# Point mutations in a minibinder against a Clostridium CCA-adding enzyme

The target is a CCA-adding enzyme from Clostridium, possibly just one domain of it.

Target sequence: MNFDHQKRITLLSDIKFILGKLDSRNQQPLIDTLIECAEILENSSKELEPSINTIISKIEKCILENEIKNAPNEISDLIKSCTAFLPN

Starting binder: MSEREEEKRNAIEFLRSEFSYLISEIKKTKEAGEVSAEEAKALAEFYYDKFERKARGVASPEDEDVRELLPFMAALVAAI

Structure prediction before any mutation:
């Protein structure tokens, strides 16, 4: 898929969906990370591929550093979409 | 209405609205000549599969809201 604009809005839609399901009482680090990811995607002056790599790294780092064991399945789906949108 | 039922309806409404928006963006890109009809259809089908999975995570396939959402999305894909 070679639609950079479409890929951006797809990933933004995924992030918004996940944010609507997360509970701020015990999932705040993941919420904060996803908001940062959305801001990165909304910055159209940045190339898509570096933005996707940054988003993947931020999410994986968040999960590791906060020892998140029960991340929603939607996070895995978001990472899969990110990977599918990278060249090769 | 219970909190869980309200959460389900909000999630389904979000999916409906976002799918419509994403499809309209594909149409703009296709009309601008930036992609072929085949590429536009493939992307629309990718969105359908993605949103169907999200809907199934919100409620069972037997749920009336899901049963109404899927044909709506399929009709939009068919119109691409």

Everything said here about structures and binding comes from computational predictions rather than measurements.

## Ile26→Leu

The predicted binding outcome for Ile26→Leu, compared with the starting design, is a large gain. In the binder's first helix, isoleucine only grazes target Gln6, whereas leucine packs against it. The binder's Leu22 also gains a backbone hydrogen bond with Gln6, while its Glu25 and Tyr47 each lose a backbone-mediated bond with that residue. Leucine branches farther from the main chain, which probably helps it both fit the helix and reach the glutamine. Leu26 is carried forward.

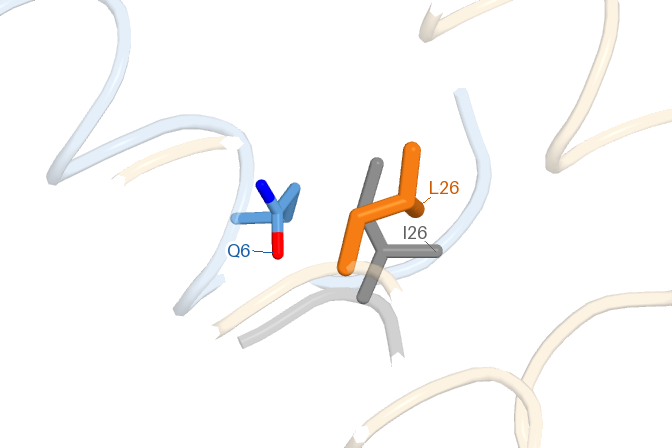
Ile26→Leu beside target Gln6, with the old side chain in gray, the new one in orange and the target residue in blue. Only one of the repeated predictions is pictured each time, with dashes for its possible hydrogen bonds; a bond that most other predictions lack is treated as absent in the text.

## Tyr47→Asp

If the binder takes on Tyr47→Asp, its engagement with the target is predicted to be severely impaired. Tyr47, in the second helix, hydrogen-bonds to target Gln6 and Thr10 and rests against the threonine. The mutant cannot be placed reliably on the target, so its contacts are unknown. Aspartate is presumably too short to bridge the same residues, and it puts a charge where a ring used to pack. Tyr47 stays.

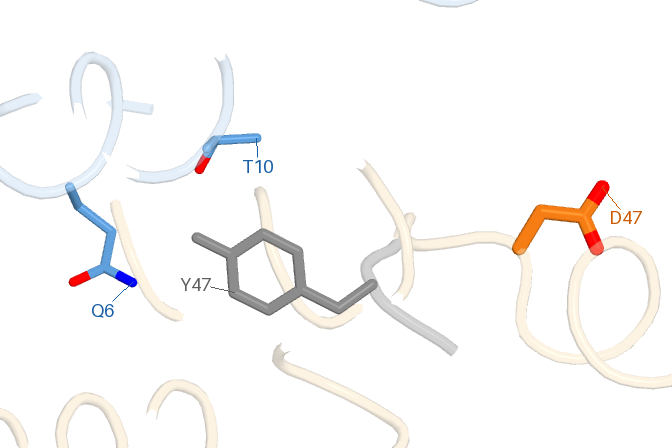
Tyr47→Asp laid onto the earlier design's pose, with target Gln6 and Thr10.

## Leu26→Ser

Leu26→Ser gives a worse predicted binder than the best design so far. The small serine hardly reaches target Gln6. The binder's Leu22 trades its backbone hydrogen bond to Gln6 for packing, and its Leu15 leaves target Phe17. Binder Glu18 still touches target Ser13 but loses the hydrogen bond, and it approaches the like charge of target Asp14. Removing bulk here seems to unsettle much of the first helix, and leucine is retained.

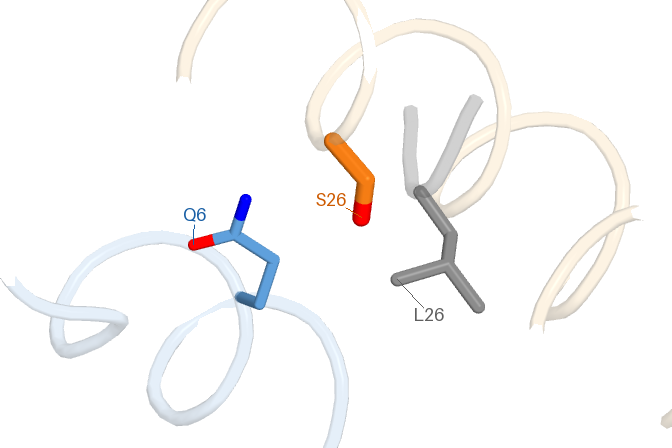
Leu26→Ser next to target Gln6.

## Val35→Phe

Predicted affinity with Val35→Phe is essentially unaltered. Valine, in the loop between the first two helices, lies against target Phe3. Phenylalanine keeps that contact and also reaches target Gln6, but the binder's Leu26 loses its own packing there. One contact may simply be replacing another, and the design keeps Val35.

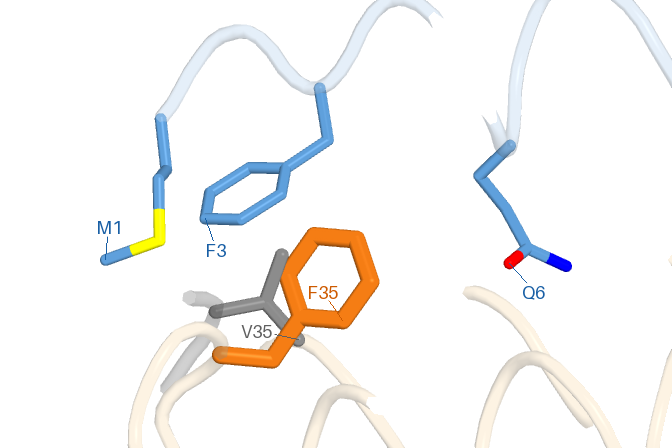
Val35→Phe with target Met1, Phe3 and Gln6.

## Leu43→Tyr

Under Leu43→Tyr, computed affinity for the target goes up. In the best design so far, this second-helix leucine contacts target Gln6, while tyrosine covers both Gln6 and Phe3. No other contacts change, so the likely explanation is that the longer, flat side chain adds aromatic packing without giving up the glutamine. Tyr43 joins Leu26 in the design.

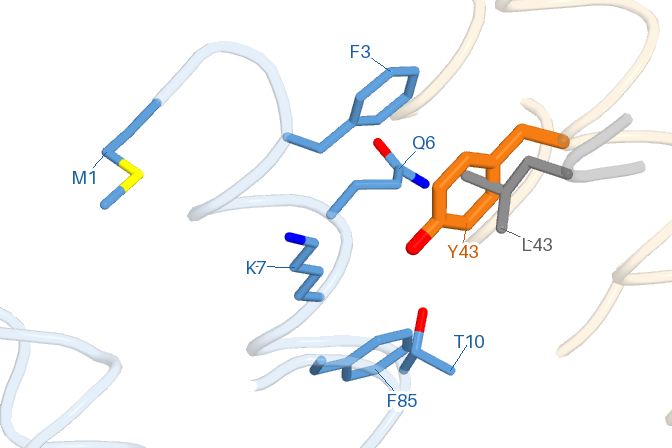
Leu43→Tyr among target residues including Phe3, Gln6, Lys7 and Thr10.

## Leu22→Tyr

In terms of predicted binding, Leu22→Tyr is a large step backward from the best design so far. Leu22, in the first helix, sits against target Ile9 and makes a backbone hydrogen bond with target Gln6. Tyrosine packs against both but loses that bond. The binder's Tyr47 also loses its packing against Gln6 and its hydrogen bonds to target Gln6 and Thr10. The bigger ring probably crowds this polar network, and the mutation is dropped.

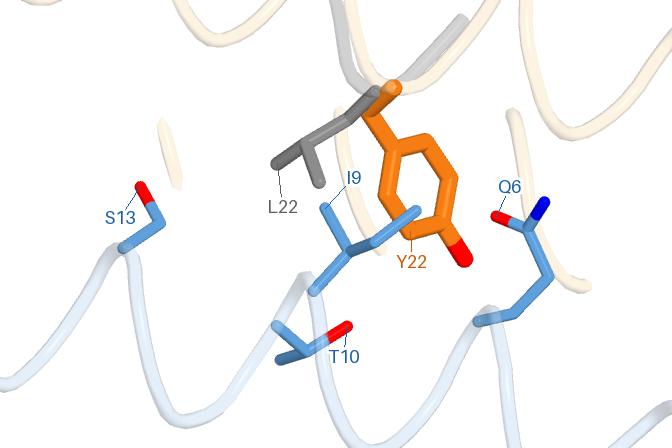
Leu22→Tyr with target Gln6, Ile9, Thr10 and Ser13.

## Glu18→Asp

Set against the best design so far, the modelled outcome for Glu18→Asp is a wash. Either acid can hydrogen-bond from the first helix to target Ser13, and aspartate also packs against it. Around target Gln6, binder Thr29 gains a hydrogen bond, while binder Leu22 loses its backbone bond and binder Tyr47 its packing. The shorter carboxylate apparently does the same job, so Glu18 remains.

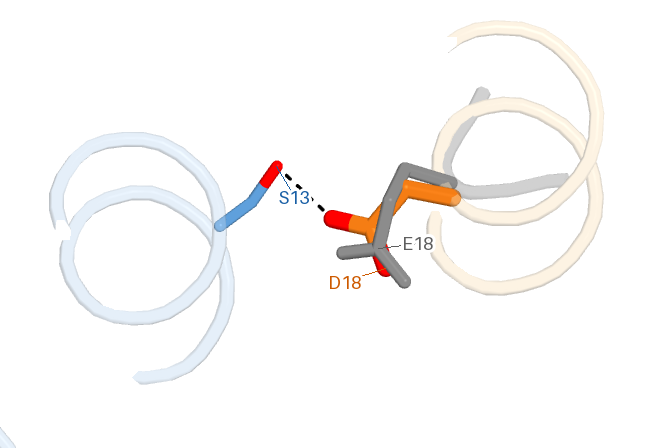
Glu18→Asp beside target Ser13.

## Leu26→Phe

With Leu26→Phe, the binder's engagement with the target is expected to weaken. Both side chains pack against target Gln6, and both versions make a backbone hydrogen bond with it. The difference is that binder Tyr43 no longer lies against Gln6. The phenyl ring may compete for space around the glutamine, although the contacts at position 26 do not themselves explain the loss. Leu26 stays.

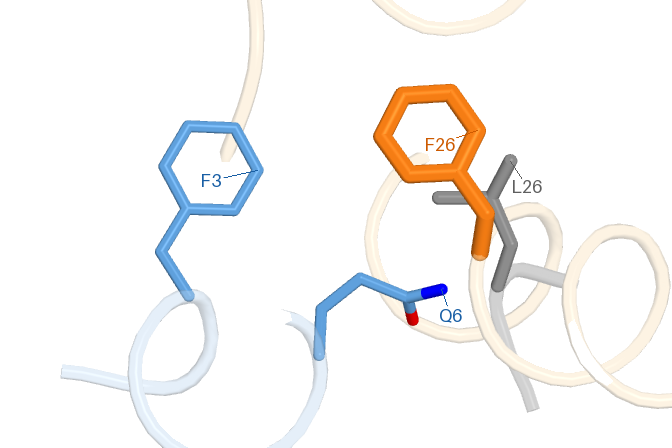
Leu26→Phe with target Phe3 and Gln6.

## Glu18→Thr

Glu18→Thr makes for a worse binder in the predictions. Threonine only brushes target Ser13, and the hydrogen bond is gone. Elsewhere, binder Thr29 picks up target Phe3, while binder Tyr43 loses target Gln6. Since aspartate keeps the Ser13 bond and is tolerated, a carboxylate that can reach the serine seems to matter more than exact length. The mutant is set aside.

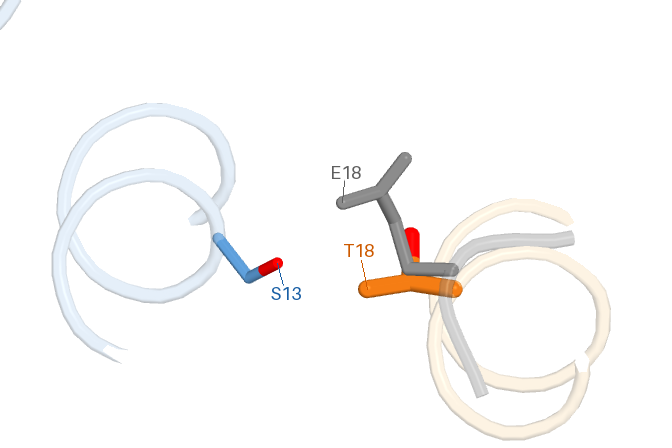
Glu18→Thr next to target Ser13.

## Lys54→Arg

Computed affinity for the Lys54→Arg mutant is about unchanged. From the second helix, both residues form a salt bridge with target Asp14 and lean on target Phe17. Arginine adds packing against Asp14, and binder Leu22 reaches target Ser13, but binder Phe46 and Val58 lose target Phe85 and Phe17, respectively. Either long, positive side chain appears adequate, and Lys54 is kept.

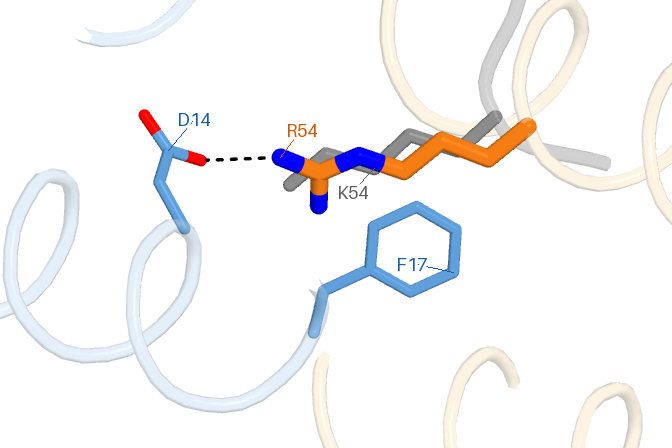
Lys54→Arg with target Asp14 and Phe17.

## Phe14→Met

Under Phe14→Met, predicted affinity goes down. Methionine in this first-helix position still touches target Lys16 and Phe17. Binder Glu18 even gains packing and a salt bridge with Lys16, and binder Thr29 meets target Phe3. However, binder Tyr43 loses target Gln6, and binder Phe46 loses target Phe85. The contacts give no single cause, but a rigid ring may seat against Phe17 better than a flexible chain does. Phe14 stays.

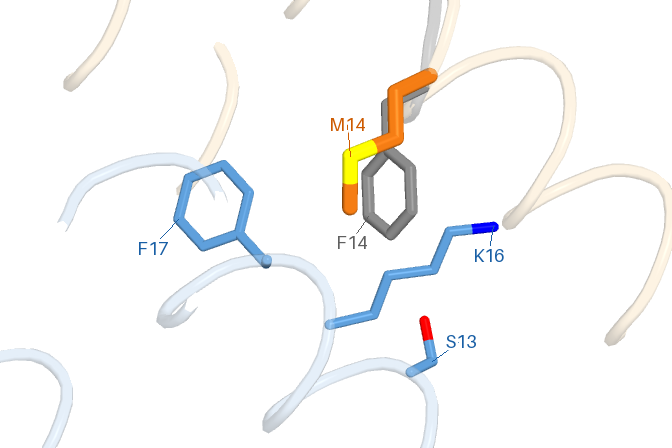
Phe14→Met with target Ser13, Lys16 and Phe17.

## Leu26→Asn

For modelled binding, Leu26→Asn is a major step back from the best design so far. Asparagine makes only glancing contact with target Gln6, and the backbone hydrogen bonds linking binder positions 22 and 26 to that residue both disappear. Asparagine is fairly close to leucine in shape, so its polarity and poorer helix preference are plausible causes. Leucine is retained.

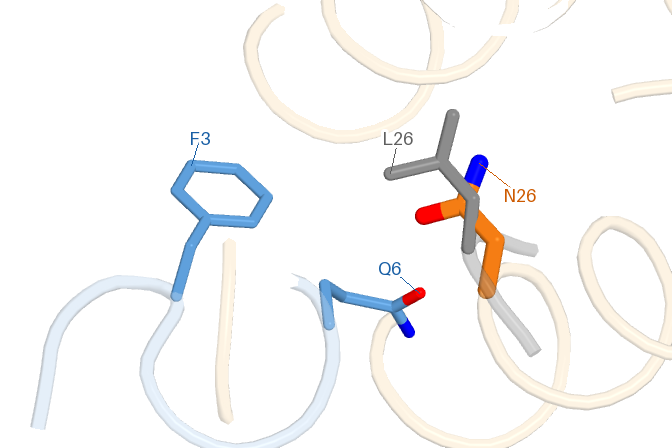
Leu26→Asn beside target Phe3 and Gln6.

## Phe46→Met

The predicted result of Phe46→Met, relative to the best design so far, is a draw. Phenylalanine in the second helix rests against target Phe85, whereas methionine has no lasting target contact. At target Gln6, binder Thr29 gains a hydrogen bond and binder Tyr47 loses its packing. This suggests that the Phe85 contact contributes little or is easily offset. The mutation is not carried forward.

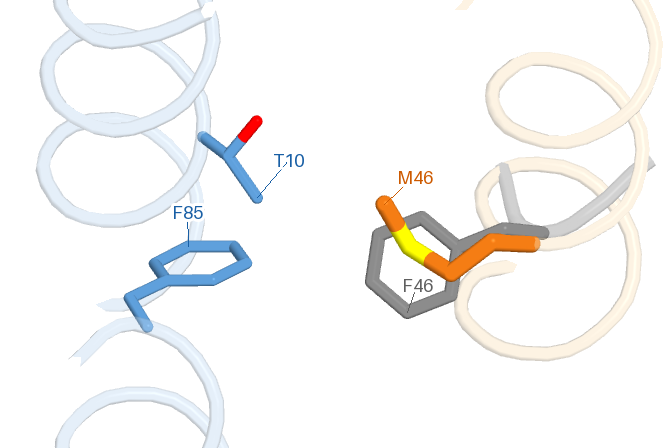
Phe46→Met with target Thr10 and Phe85.

## Phe46→Tyr

If the binder takes on Phe46→Tyr, its engagement with the target is predicted to be enhanced. The contacts do not explain why: phenylalanine packs against target Phe85, while tyrosine only skims target Thr10, Ser81 and Phe85. A hydroxyl might suit this partly polar spot, but no new hydrogen bond appears. Tyr46 is carried forward with Leu26 and Tyr43.

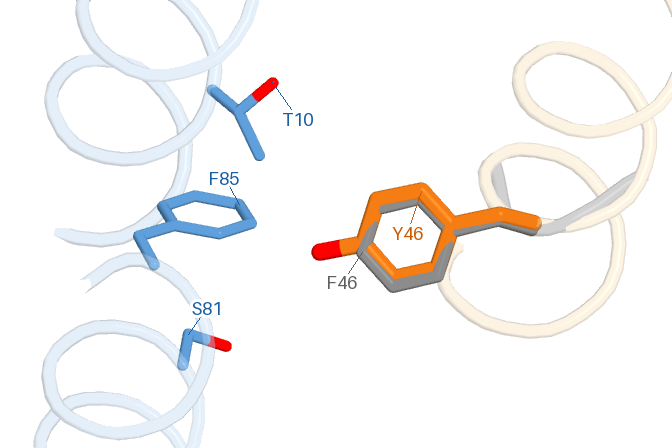
Phe46→Tyr with target Thr10, Ser81 and Phe85.

## Arg56→Leu

Arg56→Leu brings no real change in predicted binding. Neither residue makes a persistent target contact from this second-helix position, which probably explains why the charge is dispensable. A salt bridge appears between binder Arg53 and target Asp77, without evident benefit. Arg56 remains.

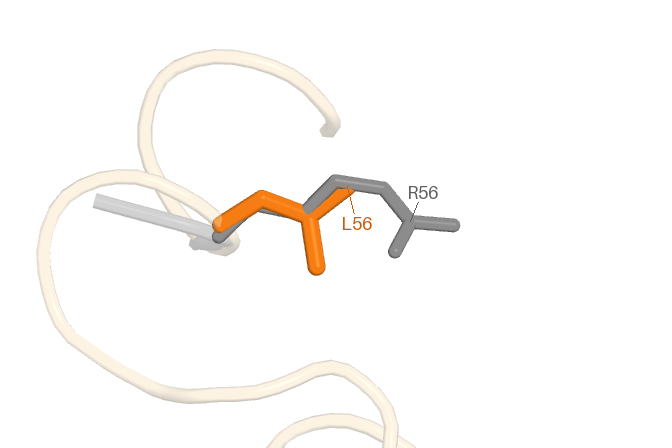
Arg56→Leu, with no target residue close enough to be drawn.

## Leu22→Ile

Predicted affinity with Leu22→Ile is badly compromised. Isoleucine preserves the packing against target Ile9 but loses the backbone hydrogen bond with target Gln6. Binder Glu25 makes such a bond instead, as it does in the starting design, and binder Tyr43 comes away from Gln6. Branching next to the backbone may shift how the helix sits. Together with the tyrosine result, this points to a need for leucine's particular shape, and Leu22 stays.

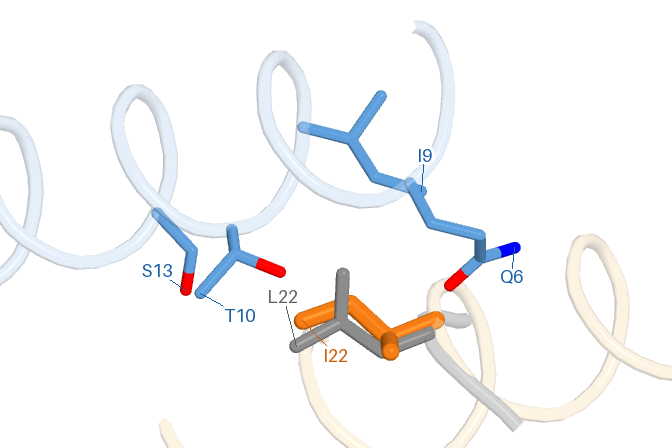
Leu22→Ile with target Gln6, Ile9, Thr10 and Ser13.

## Tyr43→Leu

Under Tyr43→Leu, which restores the starting residue, modelled affinity falls. Leucine touches target Phe3 but not Gln6, while binder Glu39 loses its packing against Phe3 and binder Lys50 its packing against target Thr10. In both direct comparisons at position 43, tyrosine spans Phe3 and Gln6 while leucine holds just one, which supports the case for the larger ring. Tyr43 is kept.

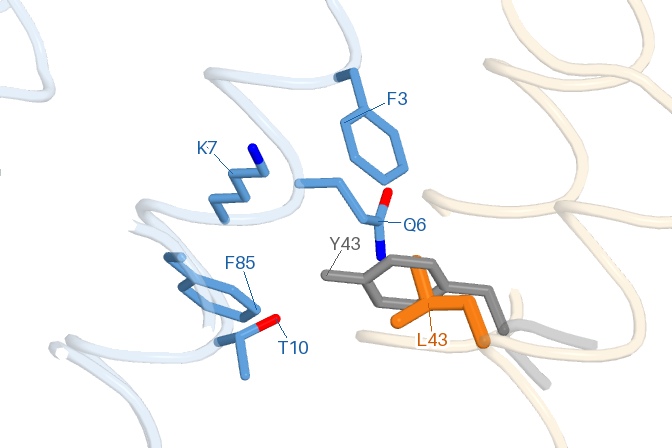
Tyr43→Leu among target residues including Phe3, Gln6 and Thr10.

## Ser36→Leu

In terms of expected binding, Ser36→Leu is a large setback from the best design so far. This loop serine has no stable target contact, and the mutant yields no trustworthy bound arrangement, so contacts cannot account for the result. Serine just ahead of a helix often caps it by hydrogen-bonding to the backbone. Leucine cannot do that, so the damage may be to the binder's own structure. Ser36 stays.

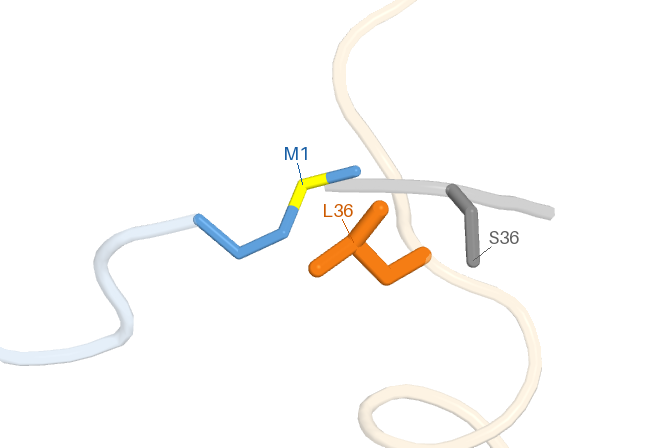
Ser36→Leu laid onto the earlier design's pose, with target Met1.

## The best design: Ile26→Leu/Leu43→Tyr/Phe46→Tyr

Final sequence: MSEREEEKRNAIEFLRSEFSYLISELKKTKEAGEVSAEEAKAYAEYYYDKFERKARGVASPEDEDVRELLPFMAALVAAI

This design is predicted to bind far better than the starting one, and its interface is modelled with confidence. Ile26→Leu gives the largest predicted step, and each tyrosine adds a further gain.

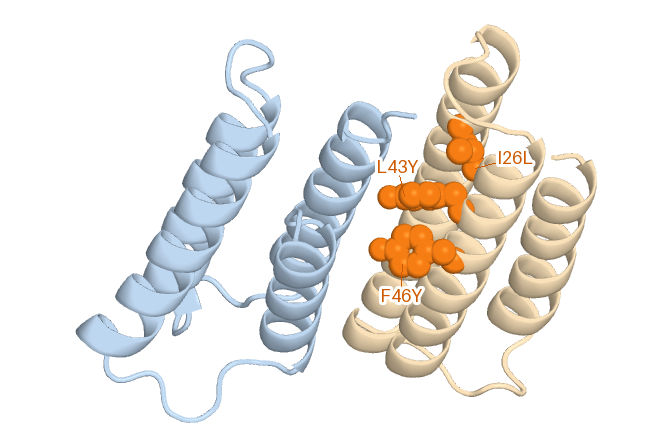
The whole final complex, with the target in pale blue, the binder in pale orange and the side chains of Leu26, Tyr43 and Tyr46 as orange spheres.

## What this target wants from a binder

The predictions favor a close fit around target Gln6, supplied by binder Leu22, Leu26, Tyr43 and Tyr47. Leucine beats every alternative tried at positions 22 and 26, even its isomer isoleucine. Position 43 does better with a ring that spans target Phe3 and Gln6, and position 47 with a tyrosine that hydrogen-bonds to target Gln6 and Thr10.

Farther along, they favor an aromatic residue at binder position 14 against target Lys16 and Phe17, either acid at 18 for target Ser13, and lysine or arginine at 54 for target Asp14. Tyrosine is preferred at 46, for unclear reasons.

Other modelled contacts are untested by mutation. Binder Lys50 engages target Thr10, Asp14 and Ser81, while binder Leu15 and Val58 flank target Phe17. Binder Tyr21 and Glu25 cover target Ile9, with Glu25 also bonding to target His5.

The predictions argue against small or polar residues at binder position 26, aromatic or β-branched ones at 22 and 26, methionine at 14, threonine at 18 and aspartate at 47. They also favor keeping serine over leucine at 36, even though that serine makes no steady contact with the target.